The target is a globin domain-containing protein from cyanobacteria (Cyanophyceae). The site is built mostly from helices, with a few loops, and combines aromatic and aliphatic side chains with polar and charged ones.

Target sequence: MALQVEVLQETFQQIKEHTDEFAVSFYENLFHDYPHFQSLFARTNMTEQHKHLVRALMLTIENIRDQETVHDALEQLGARHVRYGALQEYYPDFCATLLKTFASSLGEKWTTEVEQAWIEAFEAISQLMLKGAEKIT

The starting design is a two-helix minibinder of 64 residues: LSSRTLFFARAFGLAFAYFAVNAAAQRLLEEGASEEEADEYLREMEEEPEEDMKELEQIVKESQ

The predicted pose of the binder on its target:
Amino acid sequence: MALQVEVLQETFQQIKEHTDEFAVSFYENLFHDYPHFQSLFARTNMTEQHKHLVRALMLTIENIRDQETVHDALEQLGARHVRYGALQEYYPDFCATLLKTFASSLGEKWTTEVEQAWIEAFEAISQLMLKGAEKIT
Amino acid sequence: LSSRTLFFARAFGLAFAYFAVNAAAQRLLEEGASEEEADEYLREMEEEPEEDMKELEQIVKESQ
Repeated sequence: MALQVEVLQETFQQIKEHTDEFAVSFYENLFHDYPHFQSLFARTNMTEQHKHLVRALMLTIENIRDQETVHDALEQLGARHVRYGALQEYYPDFCATLLKTFASSLGEKWTTEVEQAWIEAFEAISQLMLKGAEKIT
Repeated sequence: LSSRTLFFARAFGLAFAYFAVNAAAQRLLEEGASEEEADEYLREMEEEPEEDMKELEQIVKESQ
């Protein structure tokens, strides 16, 4: 399936004015559906974590064309996650929570086409980060 | 993969990085590190994703 970047951007435009609410809902969904993550955030300033997520979401709205920088950064990020001891099974749980939160936020605008576009994007993330992880093993 | 898809992947990866760094700091506490050691670890490990985030934010700002 082809990746649908325009669909991804339209999704972000639909939540652009509600990103703070999105970030709160994301972490509520994460801890509800995957309670084992809650201990990982036991001493975290959740206001700062919501803020980090909002910053990342806003970047995806604005669109960027620098291909080589993106590849290197994600491969390096994947390699660092191995050194952090992050488990690879956390990636599907994180991505599933994002999908759920988008679906709730968009309601009727969350179509099969939109959902498939996001699934493909998450696969690309996993592939790039796993490529970086493989380079250090 | 298109450059737009990879850019979206980078943004999600940065959000995940902040998540993972907090997880690593918590594991240090569970392994017996002091709160001060875990906080210092968190500050050090956040420097790279924060630099990446600011770089992306600047690129976006300049393209507007």

Nothing here is measured in the lab: both the structures and the outcomes are computed. Each design modifies the running best and is compared with it. Changed residues always belong to the binder, and the partners they contact belong to the target.

The first design changes Leu56 to Val and Glu57 to Tyr, and predicted binding is reduced. Both original residues, on helix 2, lie against target Leu59, and Glu57 forms a salt bridge with Arg55. Valine has less reach and tyrosine lacks the charge, but the variant cannot be placed reliably, so this explanation is tentative.

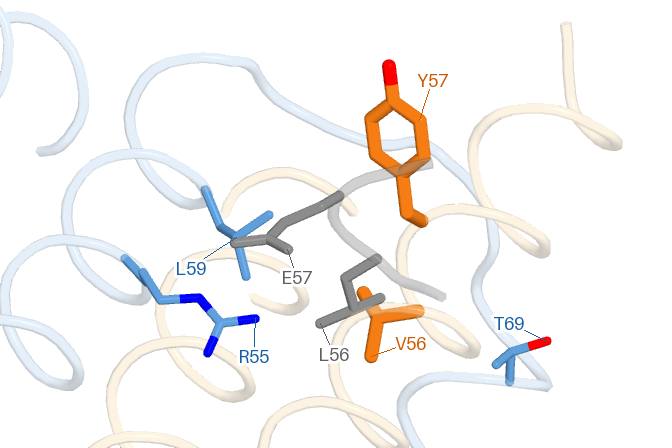
Glu57 to Tyr and Leu56 to Val, overlaid on the earlier pose, with old side chains gray, new ones orange and target Arg55, Leu59 and Thr69 blue. Dashes in these pictures mark polar contacts in a single prediction; only those that persist from model to model count as bonds in the text.

Gly13 to Val with Phe16 to Tyr, both on helix 1, gives a large predicted gain. Where glycine made little contact, valine meets target His81, Tyr84 and Met129. Tyrosine keeps the aromatic packing against Tyr90, Tyr91 and Phe94 and adds hydrogen bonds to the backbone of Leu87, Tyr90 and Tyr91, which plausibly anchor the ring. Either change could be responsible, and both enter the running best.

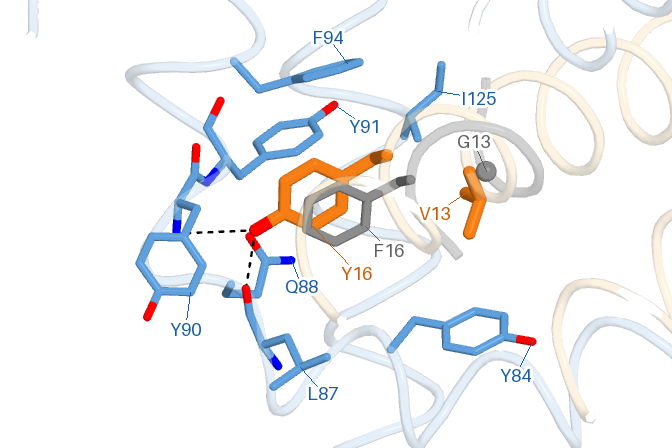
Phe16 to Tyr and Gly13 to Val, with target Tyr84, Leu87, Tyr90, Tyr91 and Phe94.

With Phe8 to Ile and Glu48 to Asp, predicted binding is essentially unchanged. Isoleucine loses target Leu8 and Trp118 but holds Val5, Gln9 and Thr60, while aspartate gives up Tyr84 and keeps the salt bridge to Arg83. Preserving each side chain's character seems to suffice. Neither change is kept.

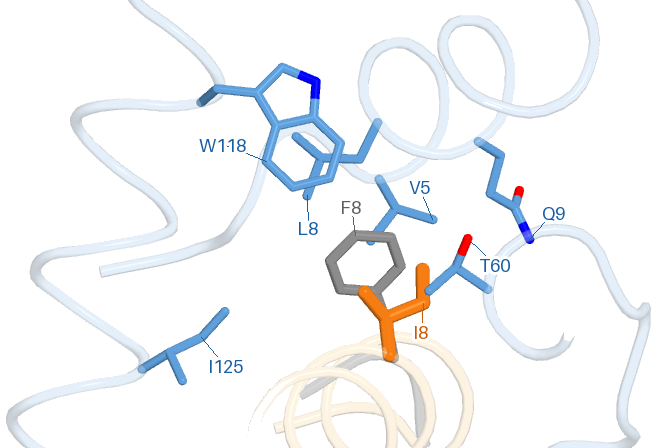
Phe8 to Ile, with target Val5, Leu8, Gln9, Thr60 and Trp118.

Phe12 to Leu and Phe19 to Pro come out about level in the prediction. Leucine still reaches target Trp118, Phe122 and Ile125, though no longer Tyr91, Phe94 or Leu98. Proline retains only Phe41 and Phe94 from a broad hydrophobic cluster. The contacts do not explain why thinner packing and a proline within a helix cost so little. The running best stands.

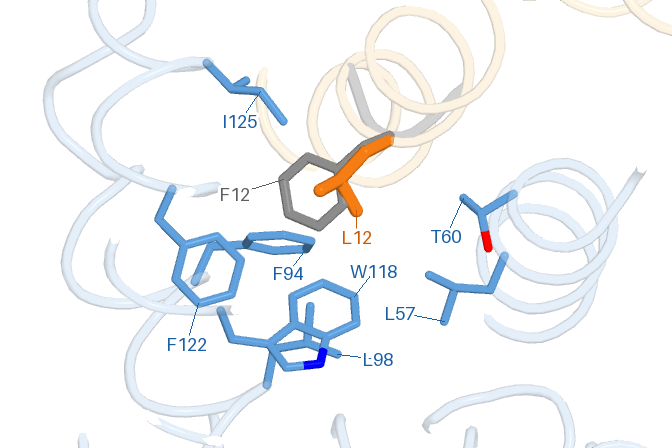
Phe12 to Leu, with target Phe94, Leu98, Trp118, Phe122 and Ile125.

Changing Tyr16 to Thr and Met53 to Trp is expected to reduce affinity sharply. No dependable bound structure emerges. Threonine is probably too short for tyrosine's hydrogen bonds, and tryptophan may crowd the place where methionine lay against target Arg55, Ala56 and Leu59.

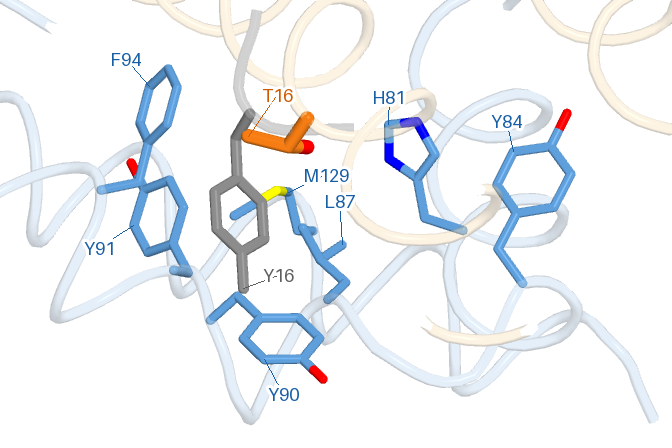
Tyr16 to Thr, with target Leu87, Tyr90, Tyr91 and Phe94.

Arg10 to Leu with Val60 to Phe brings a large predicted loss. Arginine hydrogen-bonded to the backbone of target Leu74 and lay along Gly78 and His81, whereas leucine offers only nonpolar contact with Leu74 and Leu77. Phenylalanine extends valine's contact with Glu62 to Asn63 and Ile64. The missing hydrogen bond or the bulk against that loop could be the cause.

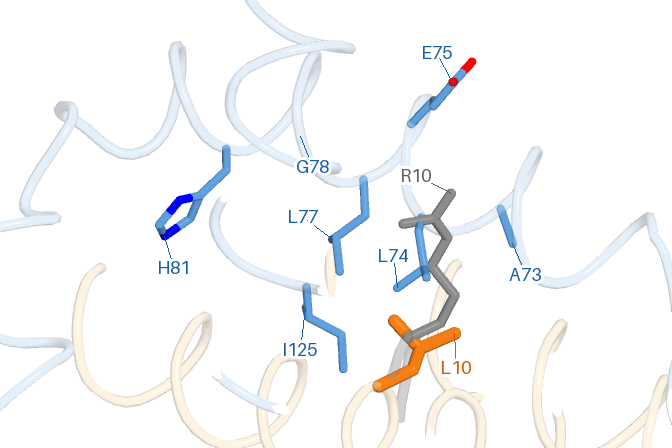
Arg10 to Leu, with target Leu74, Leu77, Gly78 and His81.

When Tyr16 goes to Ile and Gln26 to Val, predicted affinity decreases. Isoleucine stays against target Leu87, Tyr91 and Phe94 but has no hydroxyl for the backbone, and valine keeps Leu40 while losing Ser39. Hydrophobic contact alone may be insufficient at position 16, although the two effects are not separated.

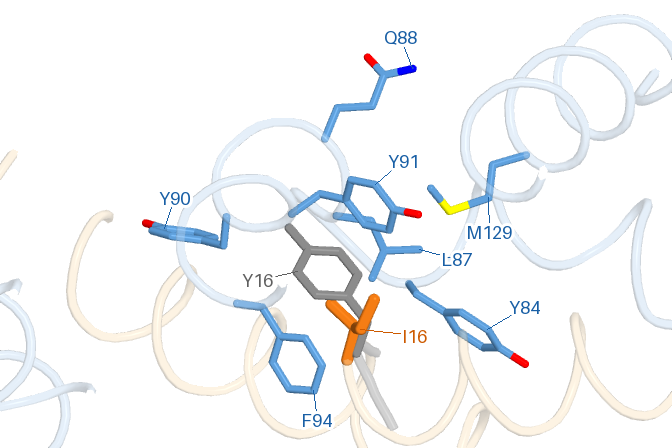
Tyr16 to Ile, with target Leu87, Tyr90, Tyr91 and Phe94.

The design with Tyr16 to Leu and Ala20 to Met comes out far behind in the prediction. Leucine picks up target Met129, and methionine reaches beyond Leu87 to Tyr90, but tyrosine's hydrogen bonds disappear. The added nonpolar contact apparently does not replace them.

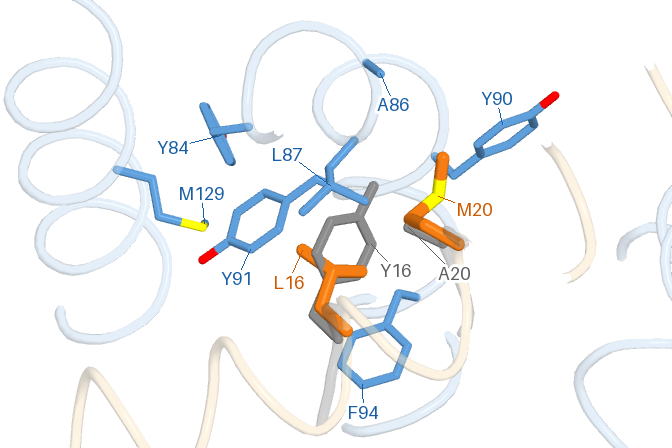
Tyr16 to Leu and Ala20 to Met, with target Leu87, Tyr90, Tyr91 and Met129.

Val13 to Asn with Asn22 to Asp reduces predicted binding. At position 13, asparagine keeps target Met129 but loses His81 and Tyr84. At position 22, aspartate preserves the hydrogen bonds to Thr44 and Gln49. The cost may lie in placing an amide beside Met129 or a charge beside Phe41.

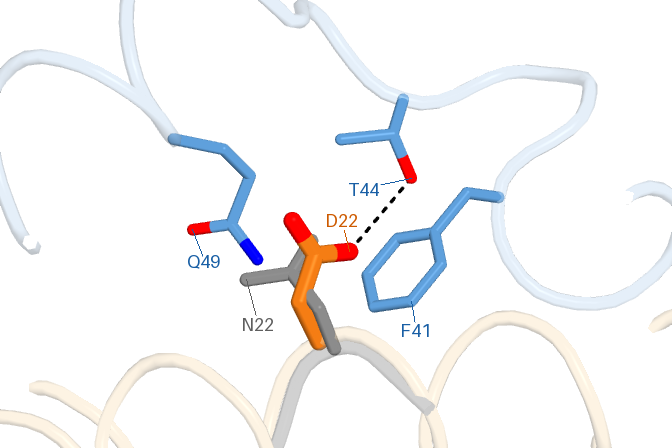
Asn22 to Asp, with target Phe41, Thr44 and Gln49.

Phe19 to Ile and Ala20 to Val leave predicted affinity much as it was. Isoleucine covers less of the hydrophobic cluster but still meets target Phe37, Phe41 and Phe94, and valine touches Leu87 as alanine did. Position 19 again seems to manage without a ring. Neither change is carried forward.

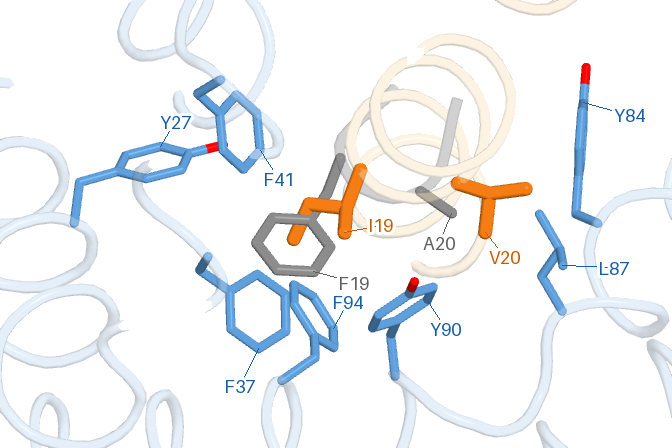
Phe19 to Ile and Ala20 to Val, with target Phe37, Phe41, Leu87 and Phe94.

With Ala11 to Ser and Pro49 to Ile, predicted binding is improved. Their partners stay the same: target Leu59 and Thr60 for position 11, and Tyr84 for position 49. Elsewhere, binder Arg10 gains a salt bridge to target Glu75, and binder Leu14 and Ala15 gain contact with target His81 and Leu57, respectively. Removing a proline from helix 2 may let the helices settle differently, but neither change is tested alone. Both join the running best.

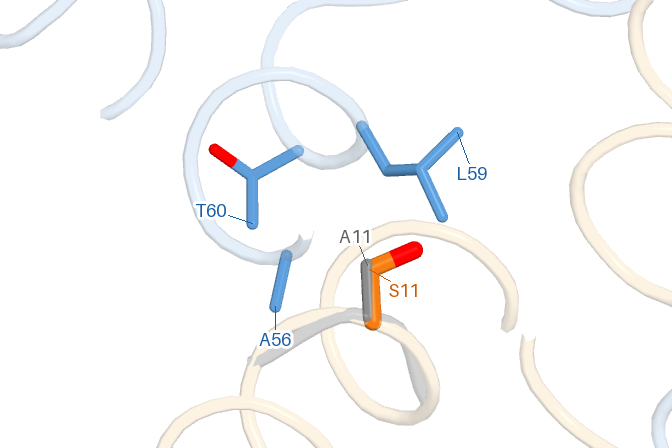
Ala11 to Ser, with target Ala56, Leu59 and Thr60.

Glu57 to Asp and Val60 to Pro produce a predicted loss. The shorter acid no longer pairs with target Arg55, and position 60 moves from Glu62 to Asp66 and Thr69. The salt bridge from binder Arg10 to target Glu75 also goes. Lost charge pairing and a proline in helix 2 are both plausible causes.

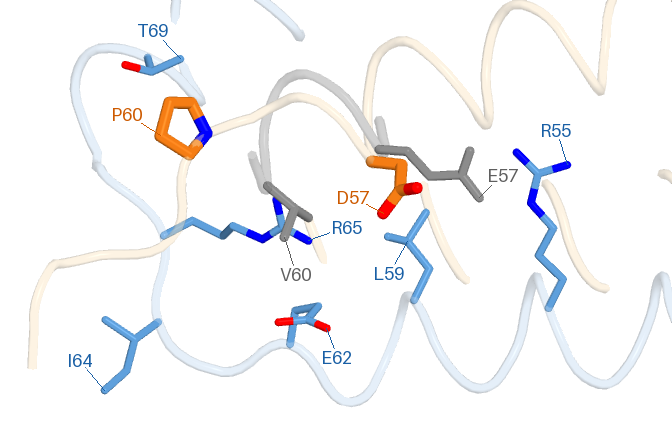
Val60 to Pro and Glu57 to Asp, with target Arg55, Leu59, Glu62 and Thr69.

Leu1 to Met with Val13 to Gly makes no appreciable difference to predicted binding. At the binder's N-terminus, methionine keeps the contact with target Leu128 and the main-chain hydrogen bond to His71. Glycine gives up nearly all of valine's packing, which suggests that the earlier gain depended more on Tyr16 than on Val13. The running best retains Leu1 and Val13.

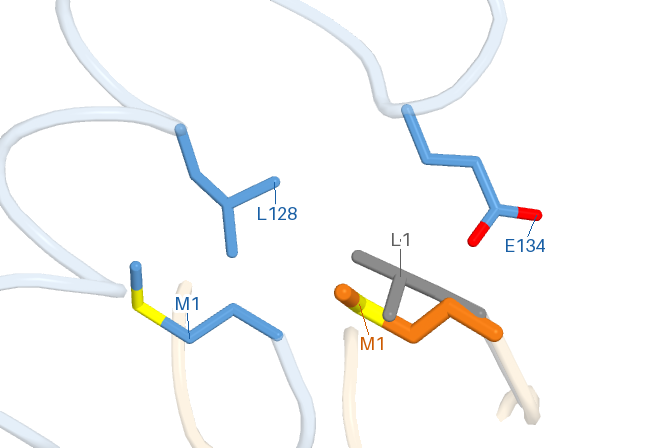
Leu1 to Met, with target Met1, Leu128 and Glu134.

After Ser3 to Asn and Asp52 to Val, predicted affinity holds about steady. Asparagine trades serine's hydrogen bonds with target Asp66 for bonds to Arg65, Gln67 and His71. Valine loses the salt bridge to Arg80 and the hydrogen bond to Tyr84, but binder Glu51 now pairs with that arginine. These exchanges may cancel out, and the changes are not kept.

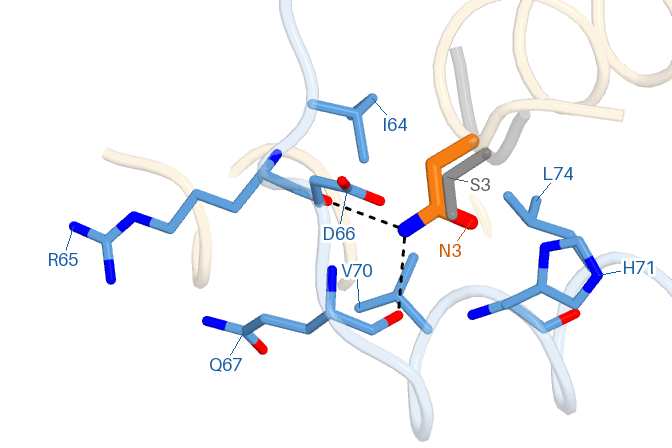
Ser3 to Asn, with target Arg65, Asp66, Gln67 and His71.

Tyr16 to Leu, this time with Tyr18 to His, greatly reduces predicted binding. Leucine touches the same target residues as tyrosine but makes none of its hydrogen bonds. Histidine stays against His52, while the main-chain bond from position 18 to Gln49 is lost. This fits a role for the Tyr16 hydroxyl without isolating it.

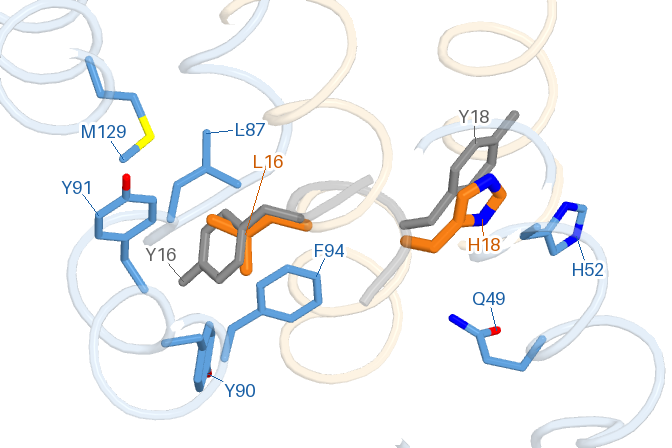
Tyr16 to Leu and Tyr18 to His, with target Gln49, His52, Tyr90 and Tyr91.

For Arg4 to Asp with Ala24 to Met, predicted affinity falls steeply. Arginine's salt bridge to target Glu6 and hydrogen bond to Gln9 give way to a salt bridge with Arg65, and binder Ser3 loses its hold on target Asp66. Position 24 makes little contact in either form, so the contacts point to the charge reversal, though it is not tested alone.

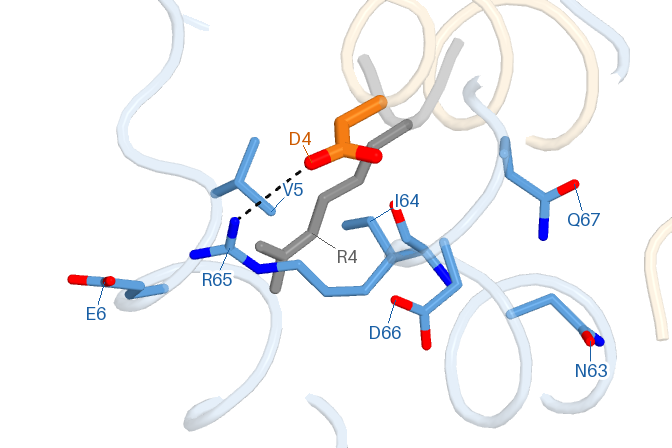
Arg4 to Asp, with target Val5, Glu6, Arg65 and Asp66.

Ser3 to Tyr and Tyr16 to Ile put the design far behind in the prediction. The bulky residue at position 3 swaps the hydrogen bonds with target Asp66 for bonding to the Ile64 backbone. Isoleucine again cannot bond to the backbone of Leu87, Tyr90 and Tyr91. Both changes may contribute.

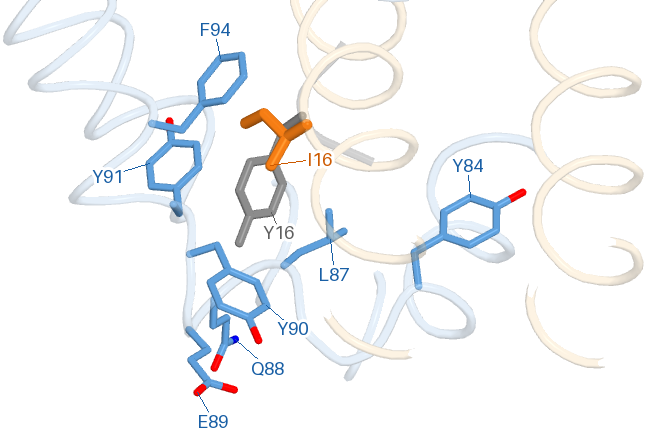
Tyr16 to Ile, with target Tyr84, Leu87, Tyr90 and Tyr91.

Phe12 to Tyr with Ser63 to Trp is expected to reduce affinity. Tyrosine keeps phenylalanine's partners, including target Leu98, Trp118 and Phe122, but its hydroxyl finds no hydrogen bond there, which is probably costly in so nonpolar a pocket. Tryptophan spreads from Ile64 onto Arg65, Gln67 and Val70, while the main-chain hydrogen bond to Arg65 is lost.

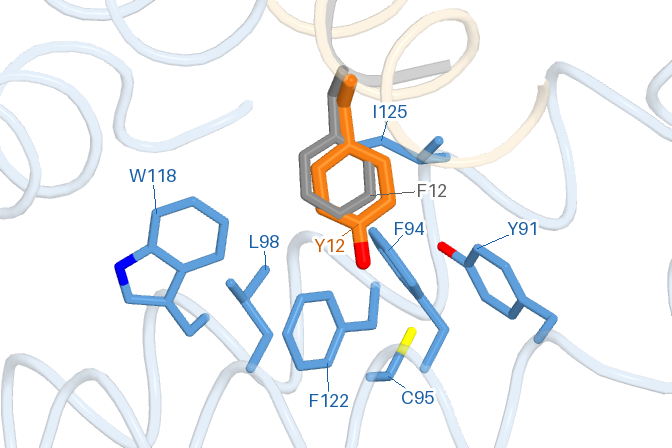
Phe12 to Tyr, with target Tyr91, Phe94, Leu98, Trp118 and Phe122.

Leu6 to Phe and Ser11 to Asp give a large predicted loss. Leucine nestled against target His71, Leu74 and Glu75, whereas phenylalanine only grazes Val70 and Ala73. Aspartate keeps Thr60 but loses Leu59, and binder Leu1 and Ser3 lose hydrogen bonds. Extra bulk, a poorly accommodated charge or both may displace the start of helix 1.

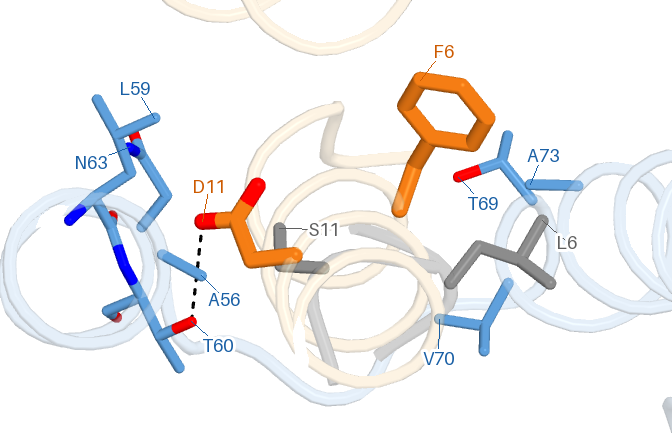
Leu6 to Phe and Ser11 to Asp, with target Leu59, Thr60, Val70 and Ala73.

The best design overall carries Gly13 to Val, Phe16 to Tyr, Ala11 to Ser and Pro49 to Ile. Its predicted binding is far better than that of the starting design, and its interface is modelled with confidence.

Final sequence: LSSRTLFFARSFVLAYAYFAVNAAAQRLLEEGASEEEADEYLREMEEEIEEDMKELEQIVKESQ

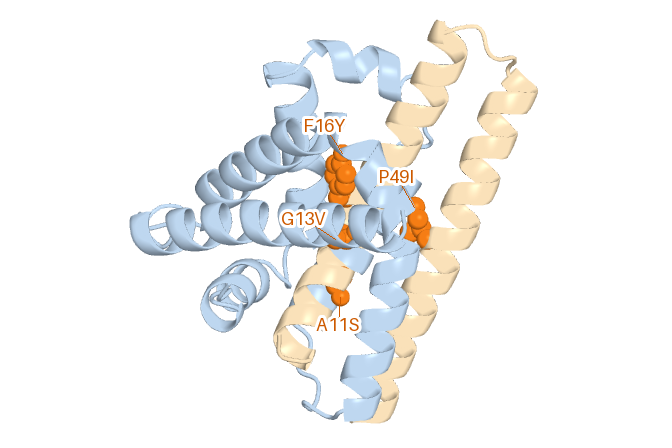
The whole final complex, with the target pale blue, the binder pale orange and the side chains that differ from the start as orange spheres.

The predictions favor a binder whose first helix combines hydrophobic packing with well-placed polar anchors. The clearest preference is tyrosine at position 16, with its ring among target Tyr90, Tyr91 and Phe94 and its hydroxyl reaching the nearby backbone. Every design that replaces it falls behind, although each also carries a second change. Binder positions 8, 12 and 19 suit nonpolar side chains and tolerate ones smaller than phenylalanine, while position 13 accepts valine or glycine.

Around that core, the predictions favor binder Arg4 facing target Glu6, binder Arg10 beside target Leu74 and Glu75, and binder Glu57 reaching target Arg55. They also support serine or asparagine at position 3, leucine at 6, and Ser11 together with Ile49. Since the changes come in pairs, the things to avoid are less certain: acids at positions 4 and 11, a hydroxyl on the ring at 12, shorter side chains at 56 and 57, proline at 60, and bulky aromatics at 3, 6, 53, 60 and 63.